Side-chain choices in a minibinder for Azospirillum argininosuccinate lyase

A site built from β-strands and glycine-containing loops poses a mixed chemical problem. Its exposed backbone groups need hydrogen-bond partners to replace water, while the nonpolar side chains beside them need a surface of matching shape. Here the site belonged to argininosuccinate lyase from Azospirillum, and the binder was a 66-residue miniprotein with two helices.

Target sequence: MRRFAFLAVFAALAGASVSAQAADTYKFNLHNKSSEYVINGFRTFEGGAWSKNWINFKLKPGESAEMDWGSDEGNCVVPFKVDWVGYESEKFSVDWCKVKNIYMKDQGFSFD

Starting binder sequence: QPWYPAFGEGPLSKEEDKLFTEVFIAYLMEVKGATEEEYNGFAMTDEVMNYVWRRFKEVAEERKRQ

Co-folded model of the target and the binder:
Amino acid sequence: MRRFAFLAVFAALAGASVSAQAADTYKFNLHNKSSEYVINGFRTFEGGAWSKNWINFKLKPGESAEMDWGSDEGNCVVPFKVDWVGYESEKFSVDWCKVKNIYMKDQGFSFD
Amino acid sequence: QPWYPAFGEGPLSKEEDKLFTEVFIAYLMEVKGATEEEYNGFAMTDEVMNYVWRRFKEVAEERKRQ
């Protein structure tokens, strides 16, 4: 993940508020590569607190979802939390600037 | 469809969040012996988070005196 150089809102920039194409957002794919476990939550630790759940659906084994930060601004290294149905949440950190795909497994994760 | 969070939901400003992240990375590199590449995939615990919070407050206070 690049250091975000674009703020989502620059009130001092004339016309920036009407230019949707100027606000590129960082996206990645979340893959459930576990054998049998269901993801029902994804959260990031930003601003000193865990975010709201990013997803309102369940991601079953073998399923994937495109995730969208909604901004290209922020830190590269960000802790995240995955909620598993019926199990304790798992918490990790990763350099999101290097992540196009993240693969949640029975143990841990990988990315590329 | 993916839902993205709005930044600013927590107590820290963007500047404080940057400092917190710097302290967190320094913790991983200095205390746990991790290189930059090794902090990818690091499992977070409450102990780690509490330590980083204490360290962040210390660094933030030091910067107020300068």

All structures and binding outcomes here were predicted by computer, and none was measured.

In the starting model, the binder's opening loop and first helix lay against the target loops carrying Gly47 and Asn75. The connecting loop between the helices ran along the target strand from Lys91 to Asp95, and both helices touched target Phe45. Every mutation below was in the binder, and each candidate was made from, and compared with, the best design so far.

1. The first candidate was Pro5Val+Asp17Asn. Pro5, in the opening loop, had rested on target Trp54, while Asp17, in the first helix, had hydrogen-bonded to target Asn75 and the backbone of Gly47. Predicted binding was weaker. The binder could not be placed reliably, so the loss could not be traced to either mutation.

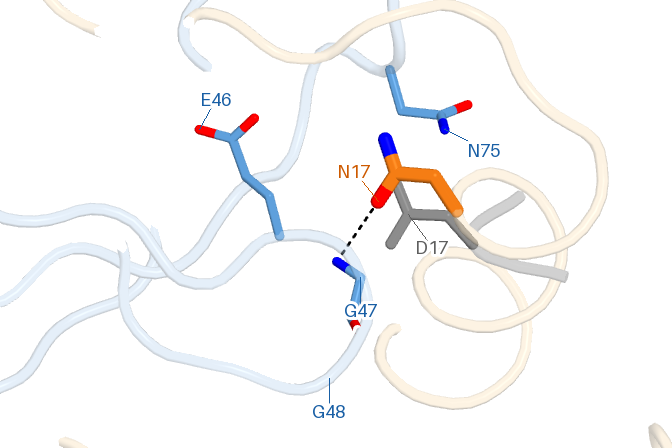
Asp17Asn, with the old side chain in gray, the new one in orange, and target Glu46, Gly47, Gly48 and Asn75 in blue. Throughout, dashed lines are the polar contacts of just the one model drawn; only those that persist from model to model count as bonds in the text.

2. Phe24Met replaced a first-helix ring that lay against target Val77, Pro79 and Ser93. Computed binding went up sharply, and the mutation was carried forward. Met24 kept the Val77 and Pro79 contacts. Elsewhere, binder Met44 reached target Ser93 and binder Met49 reached Pro79, although binder Phe7 left Gly47. A flexible nonpolar chain may have let its neighbors settle closer than the rigid ring had.

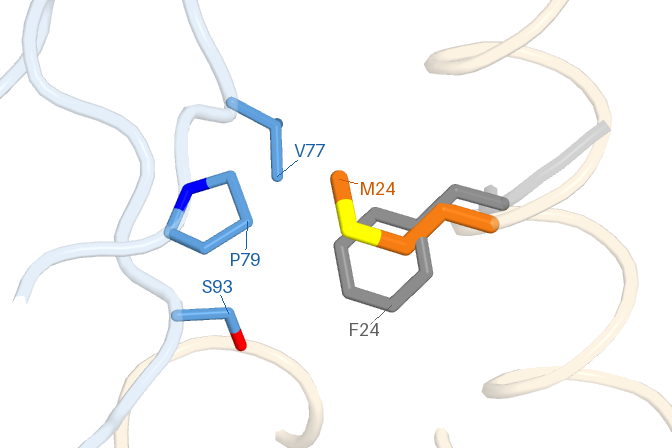
Phe24Met beside target Val77, Pro79 and Ser93.

3. Met44Asp+Thr45Tyr altered the connecting loop. Met44 had shared a backbone hydrogen bond with target Lys91 and covered Lys91, Phe92 and Ser93, whereas Thr45 only grazed Lys91. The pair was predicted to destabilize the complex greatly, and no dependable pose emerged. Putting a charge where methionine had packed was a plausible cost, though the tyrosine could also have contributed.

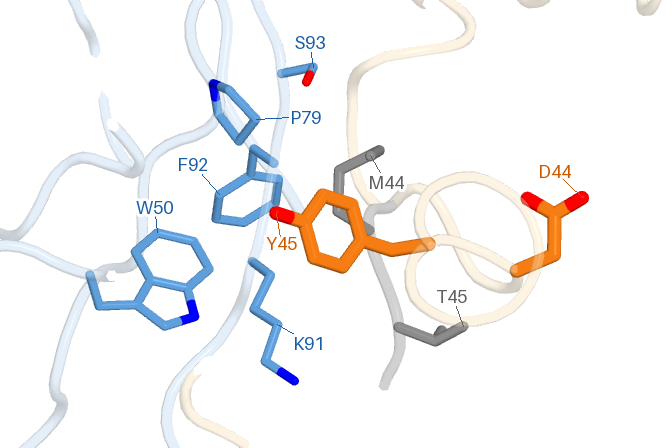
Met44Asp+Thr45Tyr with target Trp50, Pro79, Lys91, Phe92 and Ser93.

4. Tyr39Ile+Ala43Pro changed the same loop. Tyr39 had touched target Val77 and bonded through its backbone to Ser93, while Ala43 lay at the fringe of target Lys91 and Phe92. Predicted binding was much stronger, and both mutations were kept. The contacts were essentially unchanged and did not explain the gain. Proline and β-branched isoleucine both restrict backbone motion, so either might have steadied the loop in its bound shape.

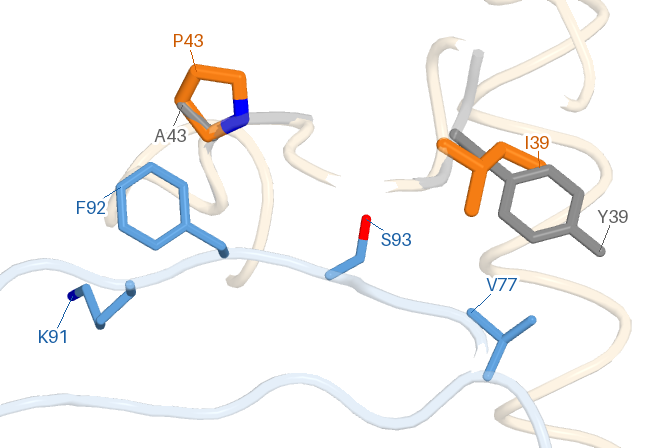
Tyr39Ile+Ala43Pro with target Val77, Lys91, Phe92 and Ser93.

5. Asp17Asn+Met24Val changed two first-helix residues, the aspartate bonded to target Gly47 and Asn75 and the methionine lying on Val77 and Pro79. The predicted effect was strongly negative. Asn17 still bonded to Gly47 but held Asn75 through its backbone instead of its side chain. Val24 made no lasting contact, probably because it was too short. Either change could have mattered.

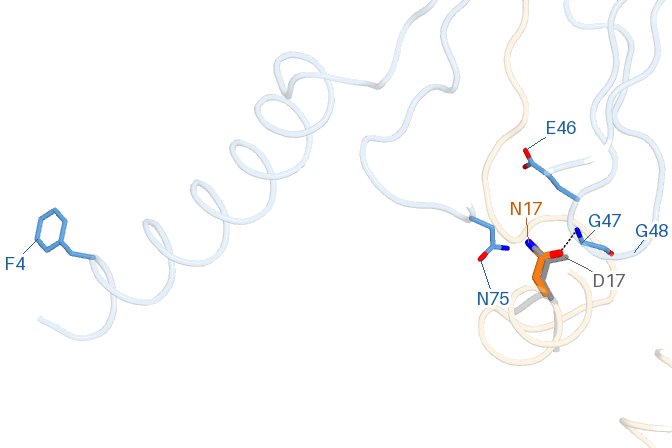
Asp17Asn among target Glu46, Gly47, Gly48 and Asn75.

6. Phe7Trp enlarged an opening-loop ring that touched target Gly47 in the best design so far. Computed binding was about the same, and the mutation was not adopted. Trp7 had no stable partner on the target, which suggested that the original contact contributed little.

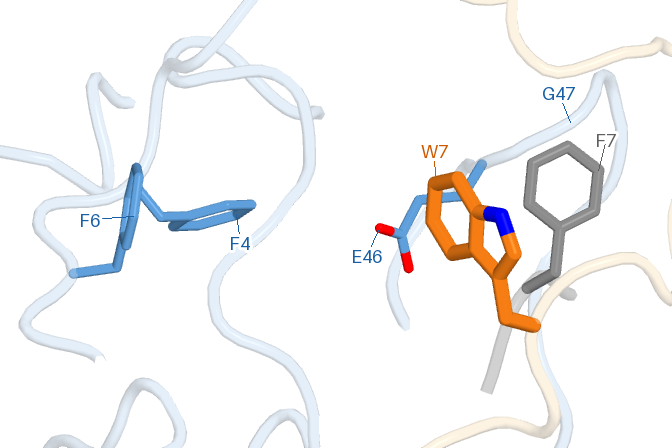
Phe7Trp with target Phe4, Phe6, Glu46 and Gly47.

7. In Phe7Asp+Asp17Asn, both original residues had touched target Gly47, and Asp17 had also bonded to Asn75. Computed binding went down. The binder shifted, Asp7 made no persistent contact, and Asn17 retained only its bond to the Gly47 backbone. Since position 7 had just lost its contact harmlessly, the change at 17 was the likelier cause.

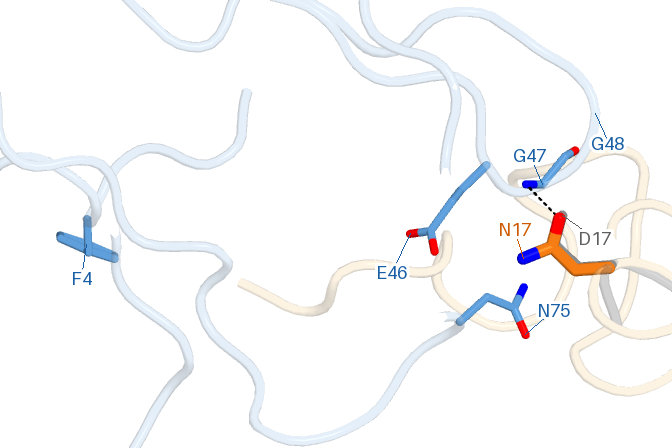
Asp17Asn near target Gly47 and Asn75.

8. Pro11Asn replaced an opening-loop proline that leaned on target Gly48. The predicted effect was neutral, so proline stayed. Asn11 formed a backbone hydrogen bond with target Gly47, while binder Asp17 stopped packing against that glycine. The new bond may simply have offset the lost packing.

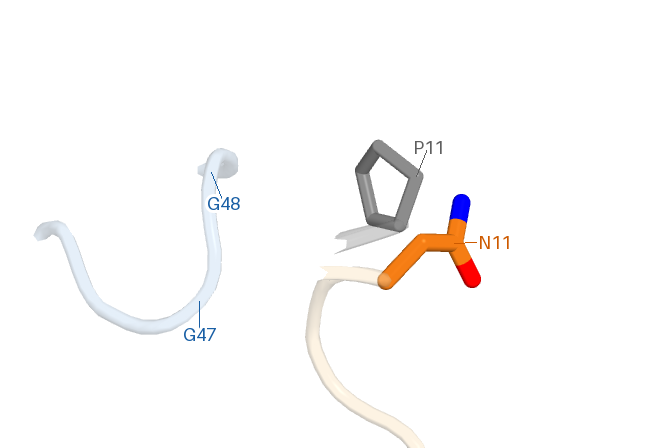
Pro11Asn beside target Gly47 and Gly48.

9. Next came Leu12Lys+Asp17Glu+Ile39Val. Leu12 had covered target Gly47 and Gly48, with a backbone bond to the former. Asp17 had bridged target Gly47 and Asn75, and Ile39 had met Val77 and Ser93. Predicted binding was far weaker. No trustworthy pose was obtained, but disturbing two partners of the same glycine loop could have been costly.

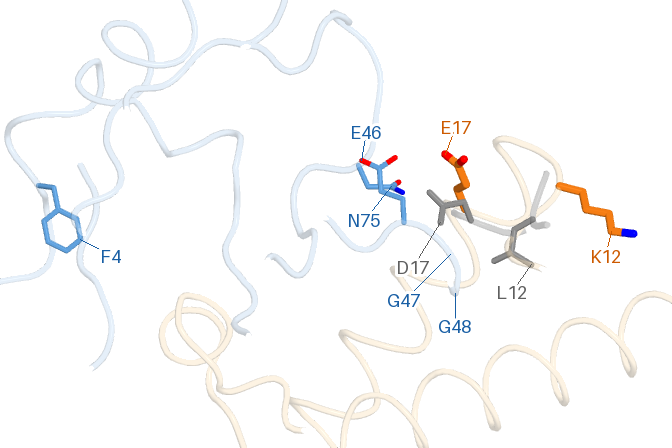
Leu12Lys+Asp17Glu with target Glu46, Gly47, Gly48 and Asn75.

10. Met24Trp+Met49Phe put rings in place of two methionines. Met24 had contacted target Val77 and Pro79, and Met49, in the second helix, had contacted Phe45 and Pro79. Computed binding fell steeply. Both rings kept those partners, with Trp24 adding target Val78 and Ser93 and Phe49 adding Trp50, but binder Ile39 lost Val77. The added bulk probably crowded the patch, a reminder that more contact need not mean a better fit.

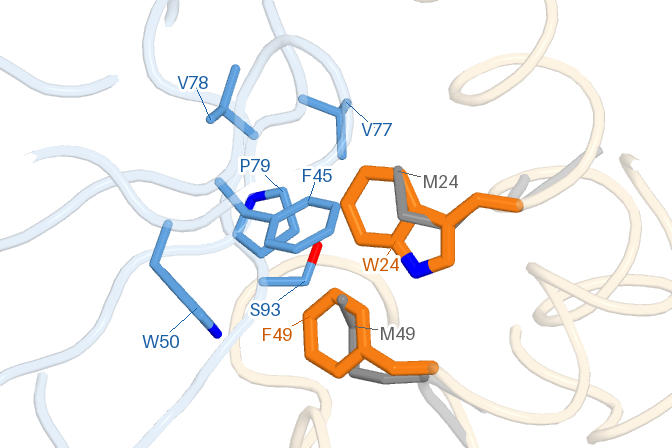
Met24Trp+Met49Phe, with the old binder laid onto the new pose, near target Phe45, Trp50, Val77 and Pro79.

11. Asp17Gln+Met24Tyr again changed the partners of target Gly47 and Asn75 and of Val77 and Pro79. It was predicted to destabilize the complex severely. Gln17 touched target Glu46 and bonded to Gly47, but held Asn75 only through its backbone. Tyr24 added a hydrogen bond to target Ser93, yet binder Ile39 lost Val77, as it had alongside tryptophan. That recurrence suggested that a large ring at 24 displaced its neighbor.

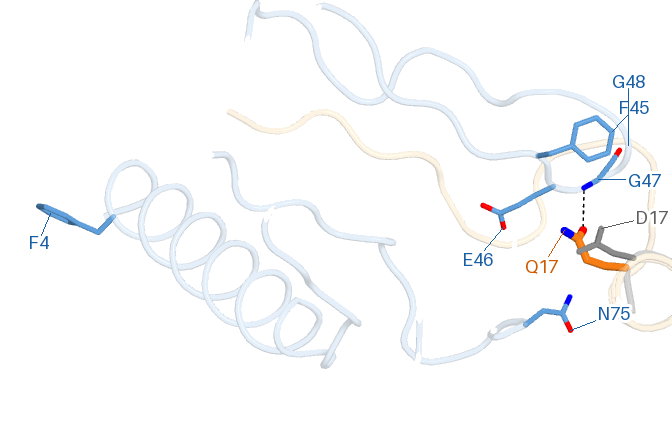
Asp17Gln with target Phe45, Glu46, Gly47 and Asn75.

12. Lys14Phe+Glu22Tyr+Met44Glu changed two first-helix residues with no regular target partner, along with the methionine now spanning target Pro79, Lys91, Phe92 and Ser93. The predicted effect was large and negative, and the binder's placement was uncertain. As in candidate 3, an acid at 44 was the leading suspect, although it was not tested alone.

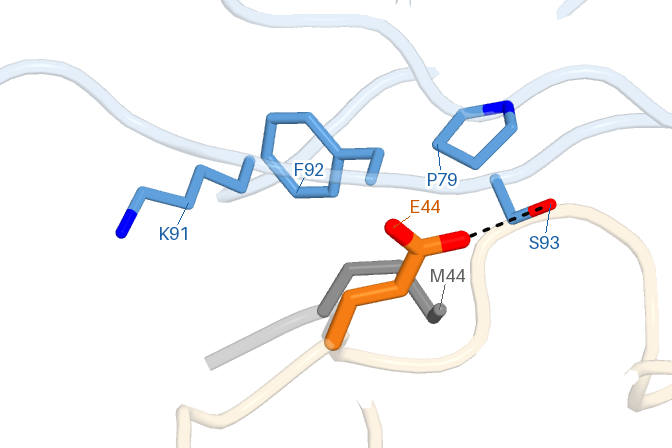
Met44Glu with target Pro79, Lys91, Phe92 and Ser93.

13. Asp17Arg+Met44Trp reversed the charge facing target Gly47 and Asn75 and enlarged the residue over Pro79 and the Lys91 strand. Computed binding dropped a long way. Arg17 formed a salt bridge with target Glu46 but gave up Gly47. Trp44 kept its backbone bond and reached target Trp50, but left Ser93, while binder Met49 lost Pro79. The new interactions apparently could not repay those they replaced.

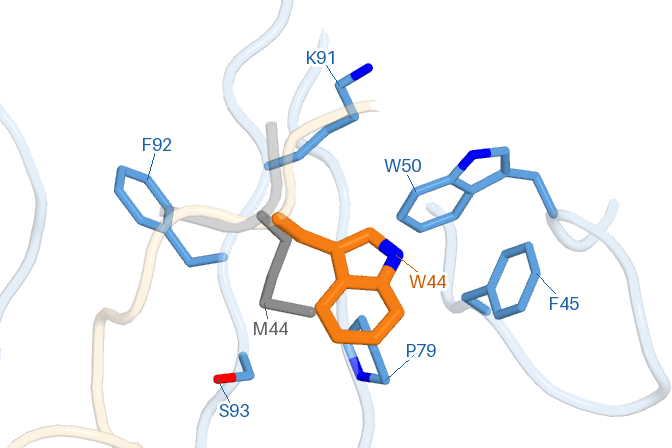
Met44Trp with target Trp50, Pro79, Lys91 and Phe92.

14. Glu9Asp+Met24Val+Pro43Glu involved the methionine on target Val77 and Pro79 and two loop residues, Glu9 brushing target Lys52 and Pro43 brushing Lys91 and Phe92. Predicted binding weakened. Glu43 settled against Phe92, but neither Asp9 nor Val24 stayed in contact with the target. Valine again seemed to lack the reach, though removing the proline might also have loosened the loop.

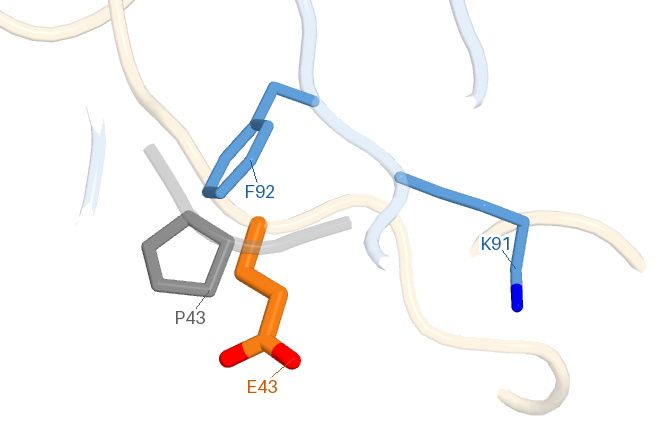
Pro43Glu beside target Lys91 and Phe92.

15. Glu15Ile+Phe42Pro changed a first-helix residue with no consistent contact and a connecting-loop residue whose backbone paired with that of target Ser93. Predicted binding was much weaker. Ile15 remained unengaged, Pro42 only skimmed the strand, and binder Met44 lost target Pro79. Proline has no amide hydrogen to donate, which probably explained the missing Ser93 bond.

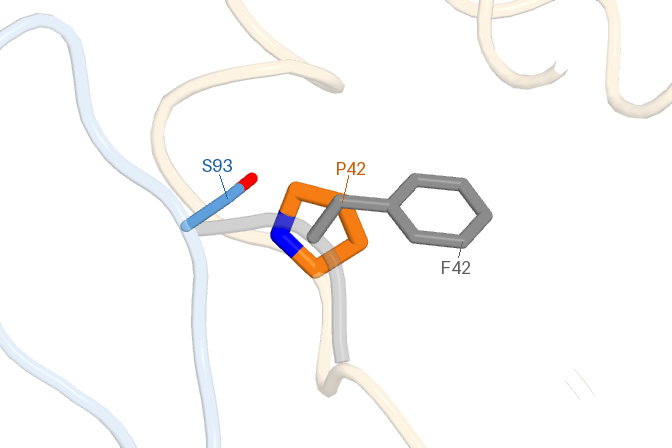
Phe42Pro beside target Ser93.

16. Leu12Phe alone replaced the opening-loop leucine that covered target Gly47 and Gly48 and shared a backbone bond with Gly47. Computed binding declined. Phe12 still touched both glycines, but the binder moved, the backbone bond disappeared, and binder Asp17 no longer pressed against Gly47. The ring may have held the two backbones apart.

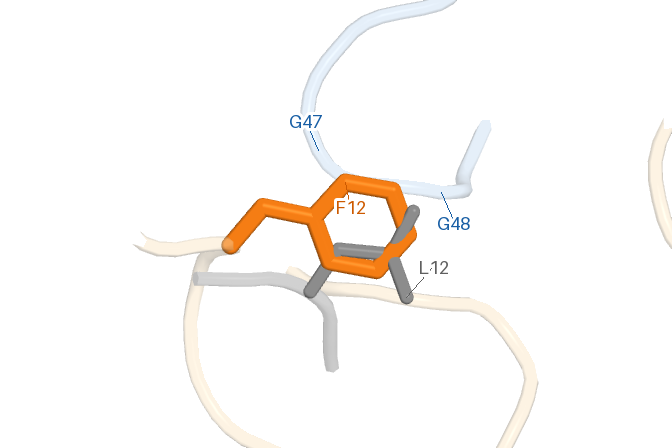
Leu12Phe with target Gly47 and Gly48.

17. Ala6Asp+Glu9Gln+Leu12Phe lay wholly in the opening loop. Ala6 had lightly touched target Glu46 and Trp69, Glu9 had grazed Lys52, and Leu12 had covered the glycine pair. The predicted effect was negative. Asp6 and Gln9 found no steady partners, and Phe12 again lacked the Gly47 bond, so Leu12Phe could have accounted for the result.

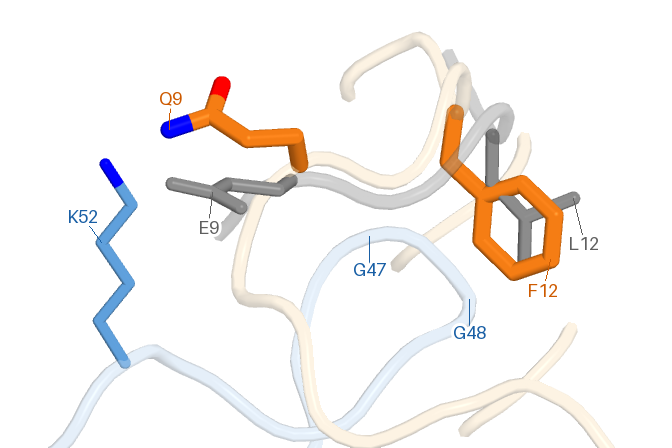
Glu9Gln+Leu12Phe with target Gly47, Gly48 and Lys52.

18. Phe7Glu+Lys18Phe+Tyr51Glu spanned the opening loop and both helices. Phe7 had rested on target Gly47, Lys18 had just reached Asn75, and Tyr51 had no sustained contact. The combination was predicted to stabilize the complex, and all three mutations were kept. Neither glutamate engaged the target, and Phe18 only brushed target Met1 and Asn75. The contacts did not explain the gain, and no single mutation could be credited.

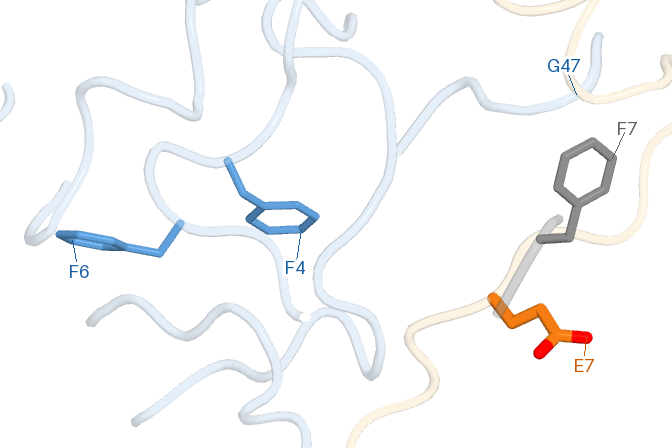
Phe7Glu with target Phe4, Phe6 and Gly47.

19. Asn40Lys changed a connecting-loop residue that lay against target Val94 and Phe111 and hydrogen-bonded to the backbone of Asp95. Computed binding went down sharply. Of those partners Lys40 kept only Phe111, and its charge sat close to target Lys98. Repulsion probably compounded the loss of the hydrogen bond and packing.

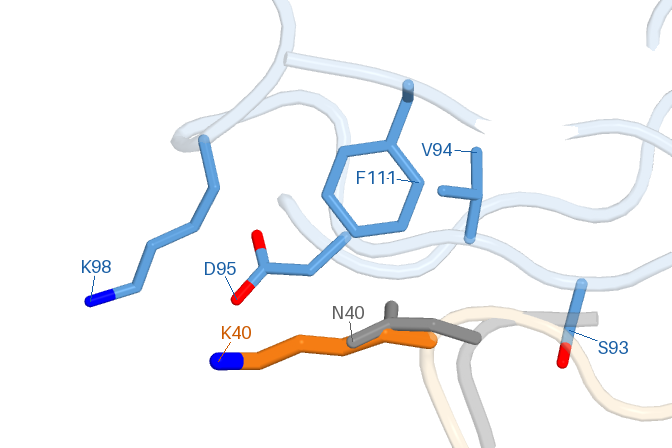
Asn40Lys with target Val94, Asp95, Lys98 and Phe111.

The best design overall was candidate 18, whose predicted binding was far stronger than that of the start. It carried Phe7Glu+Lys18Phe+Phe24Met+Tyr39Ile+Ala43Pro+Tyr51Glu.

Final binder sequence: QPWYPAEGEGPLSKEEDFLFTEVMIAYLMEVKGATEEEINGFPMTDEVMNEVWRRFKEVAEERKRQ

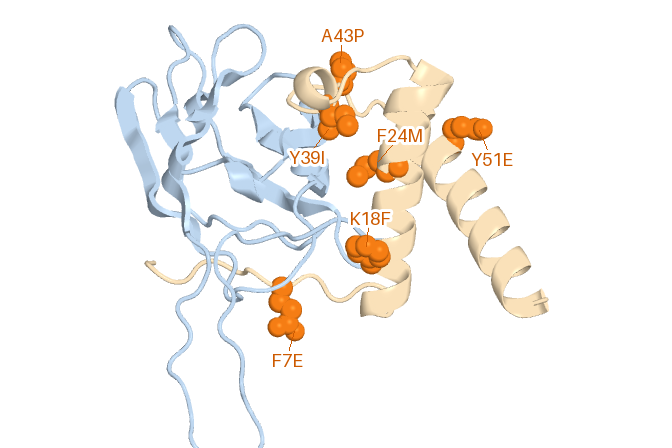
The whole final complex, with the target in pale blue, the binder in pale orange, and side chains that differ from the start as orange spheres.

Against this target, the predictions favored a binder that satisfied exposed backbone in two places. Along the target strand, the backbone of binder positions 39, 41, 42 and 44 bonded to Ser93 and Lys91, flanked by the neutral amide of binder Asn40 and a salt bridge from binder Asp46 to Lys91. Ile39 and Pro43 were favored as a pair. At the target's Gly47 loop, the preferred binder residues were leucine at 12 and a short acid, aspartate, at 17, which joined binder Thr21 in holding target Asn75. Every candidate that replaced Asp17 had weaker predicted binding, although each also carried other mutations.

Between these anchors, the predictions favored flexible nonpolar side chains of adequate reach. Methionines at binder positions 24, 44 and 49 surrounded target Pro79, while binder Phe20 and Ile25 covered target Phe45 and Val77. Binder positions 7 and 11 appeared more tolerant. Single mutations argued against phenylalanine at 12 or 24 and lysine at 40. With less certainty, the combinations argued against valine or larger rings at 24, an acid or tryptophan at 44, and proline at 42, where the backbone paired with the target strand.